# Fitting a minibinder to the surface of archease

How can a small helical protein grip a surface where acidic side chains sit among hydrophobic ones? Covering the oily groups is favorable, but any carboxylate or backbone group covered with them gives up water and needs a new partner. This is the problem posed by a site on protein archease from Candidatus Pacearchaeota.

The target sequence, possibly one domain of the protein: MVTRKFEFLEHTADIKFRAYGSDLNEIFENSAYALKEVMVGGKVKGKNKKKFLIINPVSLRIDLKRLLYSFLEKFLILIDTEGQILAEIKKIKIDEKNGRLEAVFLTDNIKNYNTMTDVKAVTYNDMIVSKEKKFAQVVVDV

The starting minibinder, 64 residues long: SAARFRAYRPRVIATLEETYSARGITKAEFDRAVDDNGLRQADNQDTLRERVRGVKAQLERLLQ

A model of the two together, with the target as the first chain:
């Protein structure tokens, strides 16, 4: 039966991923797909067209980590407000100098899919965004 | 964490306001719906989702 008086359990669950790409647009796109994959494994049908526009504050204009954080968080907000999960990014354009991101993408109702993991937050913990190394690294709180 | 959620909830509310403002909902109507449904007091993601649904239902009735 039980042979120990107690044990310590982990009470925080995190998932870390690296998303690769030949340029910043591809790196951000694949980061969004990684986030989607954490929550819903497999293909999502593109039923609805959505758009994001994200602009960093002037004081943080060139902060790529801030831009990636904001981009990924908007997908969580989309779930929490519209019940929509990312299917496919049709276009993504990042203007690094002006801290501006535009995206056009397709979504579907998340109720049509079996969710694997509920993501509670995107974090800055151990975040990397490197054009030179061709990847981003993100930790999400689940 | 609780700190991240406290920062997140206002961004959810702002996103909802932007969506409904574009559809003709006034700030007063929006704030009323948020307050009526207790959205500002949601303390976890499940409660947030539930109260967002309530806000949307109230605002959709105004748009009919």

All structures and binding effects here are computed, not measured, and may be mistaken.

The binder's first helix lies against a target helix bearing Glu73, Leu76, Ile77, Asp80 and Thr81. Its third helix also meets Asp80 and Thr81, and reaches a target loop containing Asp118 and Val119. Each step changes the template, meaning the best design so far, and every change is to a binder residue.

## Facing the target's carboxylates

Is Gln45→Arg tolerated without loss of affinity? Yes, and predicted affinity even improves. Glutamine, on the third helix, rests against target Asp80 and hydrogen-bonds to it and to the backbone of Val119. Arginine keeps the backbone bond and forms salt bridges with Asp80 and Asp118, so a positive charge probably suits this acidic spot better than a neutral amide. Arg45 joins the template.

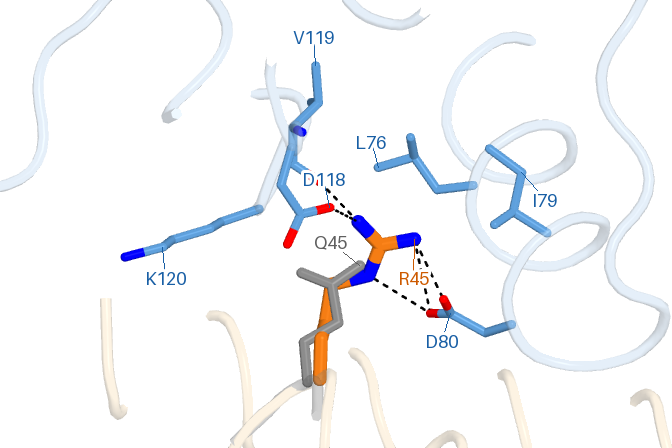
Gln45→Arg near target Asp80, Asp118 and Val119, with the old side chain gray, the new one orange and target residues blue. The close-ups each come from a single predicted structure, whose polar contacts are dashed; a bond that most other predictions lack is treated as absent in the text.

Is binding preserved, improved or reduced following Arg11→Glu? It is predicted to fall sharply. Arg11, on the first helix, lies against target Glu73 and forms a salt bridge with it. Glutamate would turn that attraction into repulsion, which may be why the variant finds no dependable placement on the target. Arg11 stays.

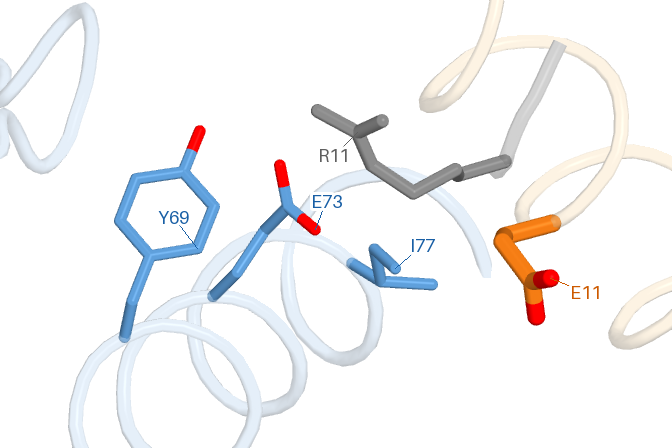
Arg11→Glu beside target Tyr69, Glu73 and Ile77.

In the model, do Arg11→Gln and Arg45→Tyr together tighten or loosen the complex? They loosen it greatly, leaving the binder's position uncertain. Neutral side chains cannot supply Arg11's salt bridge to target Glu73 or Arg45's to Asp80 and Asp118. This step cannot say which loss matters more, and neither change is kept.

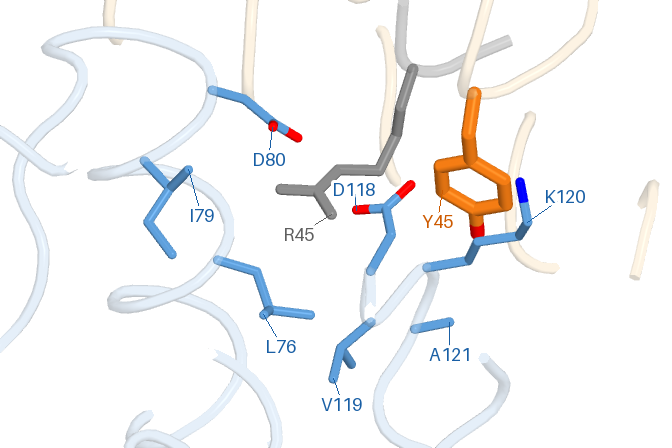
Arg45→Tyr among target Leu76, Asp80, Asp118 and Val119.

## Around target Thr81 and beyond the contact surface

Can the binder take Lys56→Gln without losing affinity? No, predicted affinity drops, and lysine stays. Both side chains hydrogen-bond from the third helix to the backbone of target Thr81, so that bond does not explain the difference. Lysine's charge may help near target Glu82, although no salt bridge appears. Binder Leu48 also loses its contact with target Asp80.

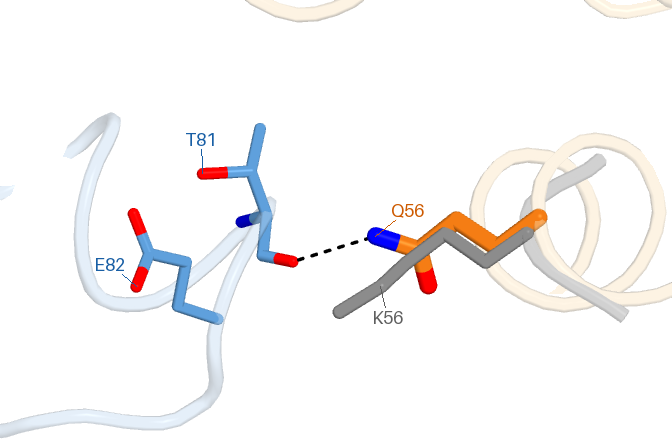
Lys56→Gln beside target Thr81 and Glu82.

What becomes of binding after Ala22→Arg? It is essentially preserved in the prediction. Neither residue at this first-helix position keeps in touch with the target, which suggests that positive charge needs a nearby partner to be useful. The template retains alanine.

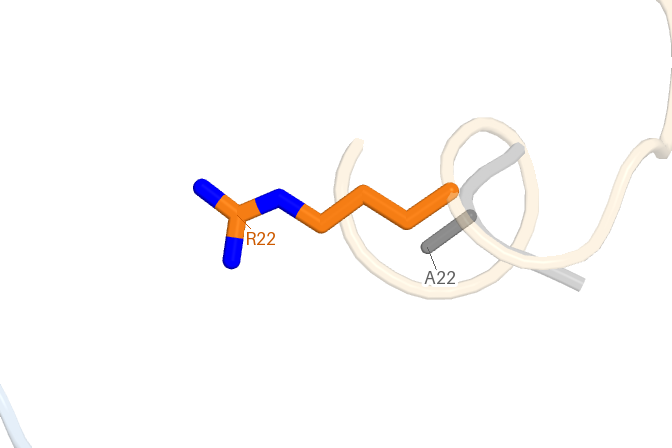
Ala22→Arg, with no target residue near enough to draw.

Does Lys56→Met tighten or loosen the modelled complex? It loosens it and is set aside. Methionine has roughly lysine's length but lacks its charged, hydrogen-bonding tip. It only grazes target Thr81, and binder Leu48 again slips off target Asp80. Length alone seems insufficient here.

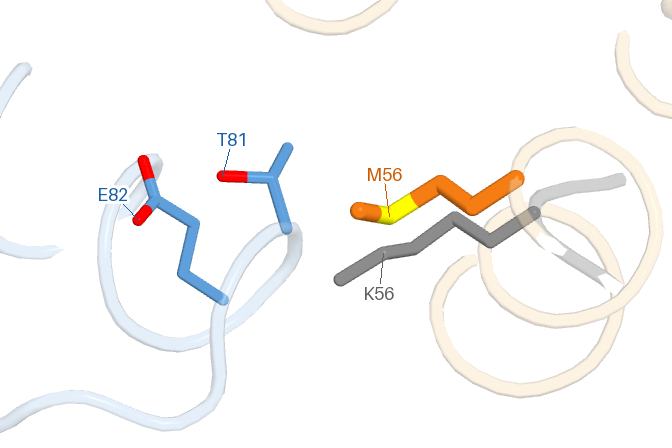
Lys56→Met beside target Thr81 and Glu82.

## Around target Asp80 and in the binder's scaffold

Are Arg45→His and Leu48→Arg tolerated together? No, much of the predicted affinity is lost, and no reliable bound arrangement emerges. Histidine is shorter than arginine and mostly neutral, so it is unlikely to bridge target Asp80 and Asp118. A new arginine replacing the leucine against Asp80 does not rescue the pair and might do harm of its own. Both changes are dropped.

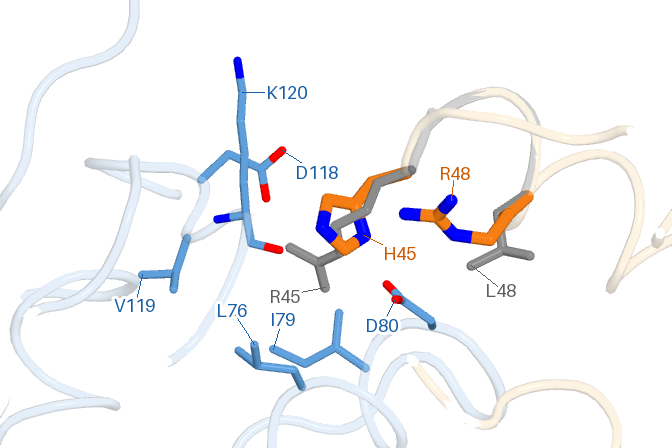
Arg45→His and Leu48→Arg, laid onto the earlier design's pose, near target Asp80, Asp118 and Val119.

Is binding preserved, improved or reduced following Tyr8→Ile? It is greatly reduced in the model, which cannot settle on a bound structure. Tyr8, on the first helix, spreads across target Glu73, Leu76, Ile77 and Asp80, hydrogen-bonding to Asp80 and the backbone of Leu76 and Ile77. Isoleucine is hydrophobic but lacks the ring and hydroxyl that seem to suit this mixed surface. Tyrosine remains.

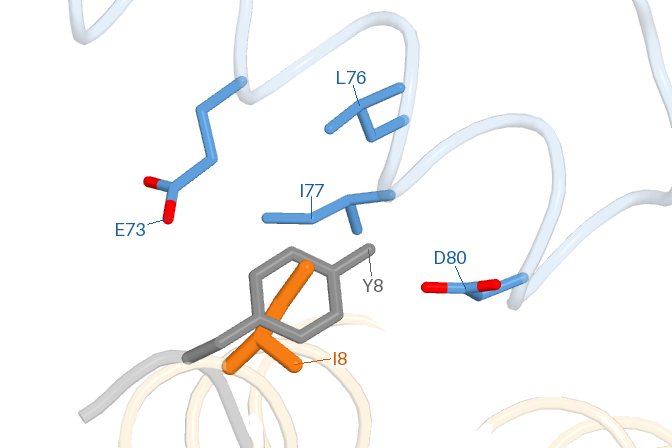
Tyr8→Ile against target Glu73, Leu76, Ile77 and Asp80.

Does Thr19→Ser tighten or loosen the computed complex? It tightens it, and Ser19 enters the template. Neither residue makes lasting contact with the target, and binder Leu16 even loses its packing against target Thr81. The contacts do not explain this gain.

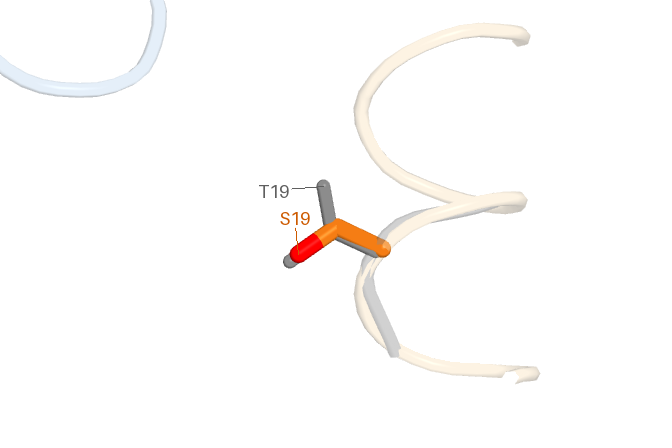
Thr19→Ser, with no target residue close enough to show.

Is Arg49→Lys tolerated without loss of affinity? Yes, with predicted affinity about unchanged. Arginine, on the third helix, forms salt bridges with target Asp80 and Asp118, whereas lysine only leans on Asp80. Binder Arg45 now packs against Asp80 too and may compensate. The bridges from position 49 appear dispensable, though the template keeps arginine.

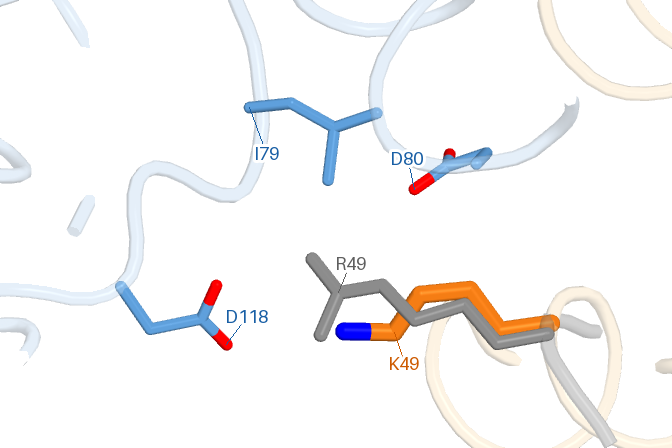
Arg49→Lys near target Ile79, Asp80 and Asp118.

Does binding hold, rise or fall with Asp36→Arg? It is predicted to hold about level. This second-helix position has no persistent target partner before or after, which probably explains why even a charge reversal matters so little. Asp36 stays.

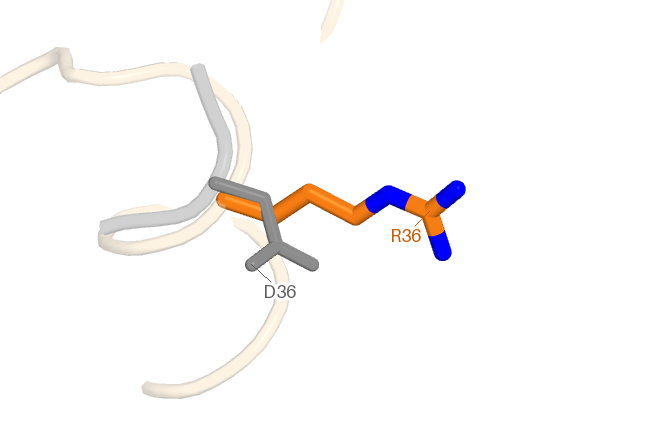
Asp36→Arg, with no target residue within drawing range.

Does Arg45→Gln tighten or loosen the modelled complex? It loosens it. Glutamine still touches target Lys120 and bonds to the Val119 backbone, but a hydrogen bond and packing against Asp80 replace the salt bridges to Asp80 and Asp118. Binder Leu16 regains target Thr81 without making up the difference. This mirrors the first step and again points to charge, so Arg45 remains.

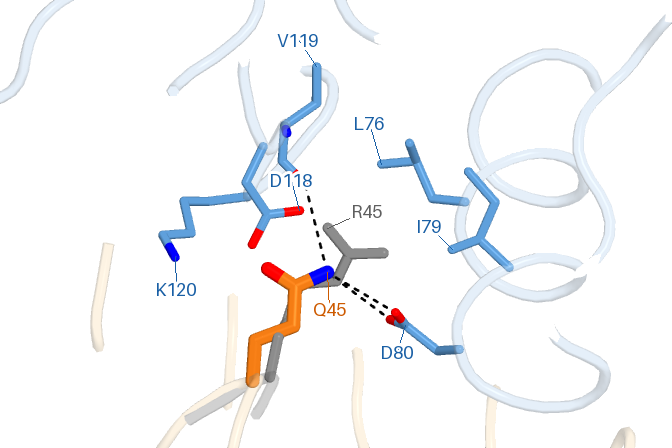
Arg45→Gln among target Asp80, Asp118, Val119 and Lys120.

Are Pro10→Ala and Leu48→Thr tolerated together? Yes, and predicted affinity improves greatly. Position 10 has no regular target contact either way, and threonine gives up leucine's contact with target Asp80. Binder Arg45 now packs against target Leu76, while Tyr8 stops packing against target Asp80 and Arg49 loses its bridge to target Asp118. Removing proline may steady the first helix, or the smaller threonine may let Arg45 settle differently, but neither change is tested alone. Both enter the template.

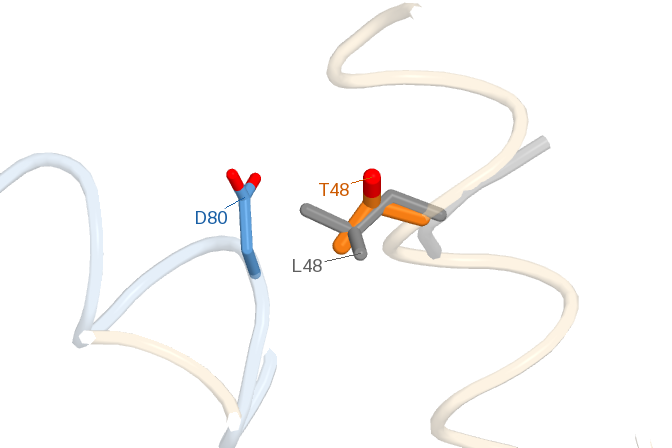
Leu48→Thr beside target Asp80.

## Along the target helix

Is binding preserved, improved or reduced following Lys56→Gly? Predicted binding is reduced, so lysine is retained. The hydrogen bond to the backbone of target Thr81 disappears, although binder Leu16 returns to that residue. Glycine may also weaken the helix, but it shares the loss of positive charge with glutamine and methionine, making that the likelier common cause.

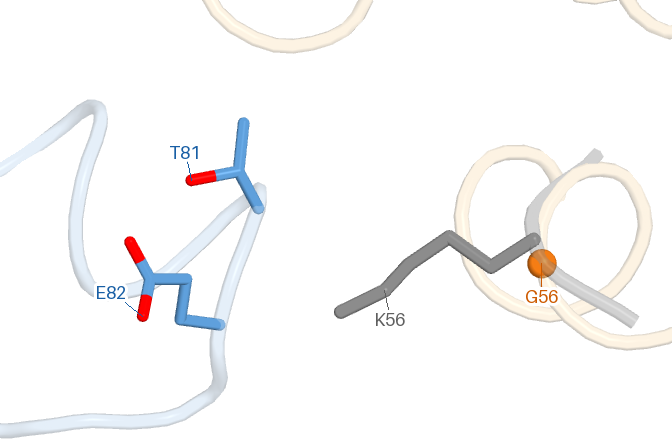
Lys56→Gly beside target Thr81 and Glu82.

In the model, do Tyr8→Leu and Thr15→Tyr tighten or loosen the complex? They loosen it severely and are discarded. Leu8 still touches target Glu73 and Leu76 but loses Ile77 and tyrosine's hydrogen bonds. Tyr15 keeps threonine's contact with target Ile77 and adds Thr81, while binder Arg4 and Val12 also gain packing. Given the isoleucine result, losing Tyr8 is a plausible cause, though Tyr15 may contribute.

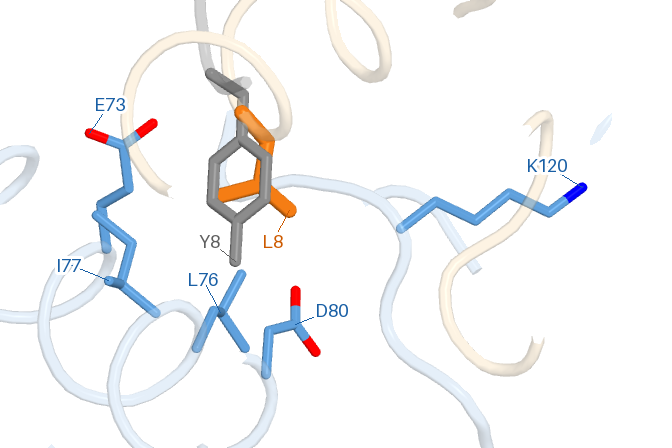
Tyr8→Leu near target Glu73, Leu76, Ile77 and Asp80.

Is Arg45→Tyr tolerated on its own? No, predicted affinity falls steeply, and no convincing complex forms. In this template Arg45 pairs with target Asp80, lies against Leu76 and Lys120, and hydrogen-bonds to the backbone of Leu76 and Val119. A rigid, neutral ring probably cannot reproduce what arginine's flexible chain and charged tip do together. Arginine stays.

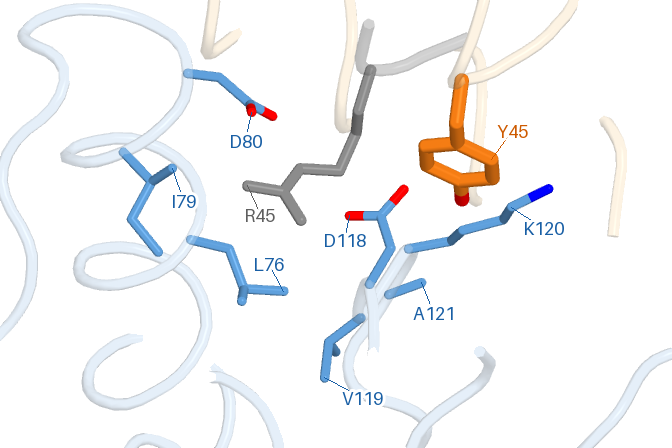
Arg45→Tyr among target Leu76, Asp80, Val119 and Lys120.

## The interface as a whole

The best design carries Pro10→Ala, Thr19→Ser, Gln45→Arg and Leu48→Thr, and is predicted to bind far better than the starting one.

Its sequence: SAARFRAYRARVIATLEESYSARGITKAEFDRAVDDNGLRQADNRDTTRERVRGVKAQLERLLQ

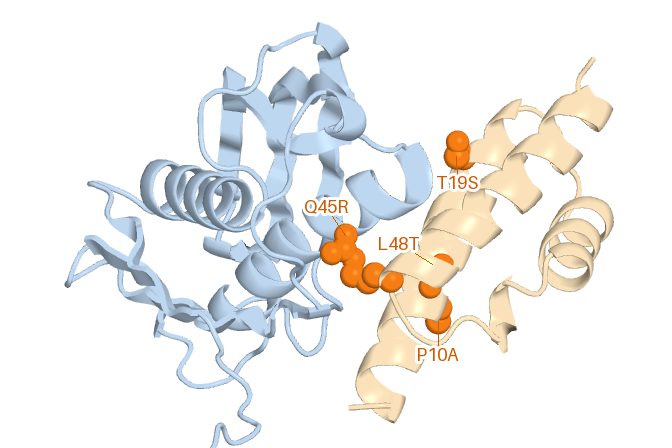
The final complex, with the target pale blue, the binder pale orange and side chains that differ from the start as orange spheres.

On the binder's first helix, the predictions favor tyrosine at position 8, combining packing and hydrogen bonds around target Leu76, Ile77 and Asp80, and arginine at 11 opposite target Glu73. Binder Val12 and Thr15 cover target Ile77, and Arg4 pairs with target Asp141, though none of these is tested alone.

On the third helix, they favor arginine at 45, linking target Asp80 with nearby backbone, and lysine at 56 beside target Thr81. Position 49 accepts arginine or lysine. Away from direct contact, they favor Ser19 and the combination of Ala10 with Thr48.

They disfavor an acid at 11, aliphatic replacements for Tyr8, and neutral residues at 45 or 56. Extra positive charge away from the interface brings no predicted gain, so its value seems to depend on reaching the target's acidic and backbone groups.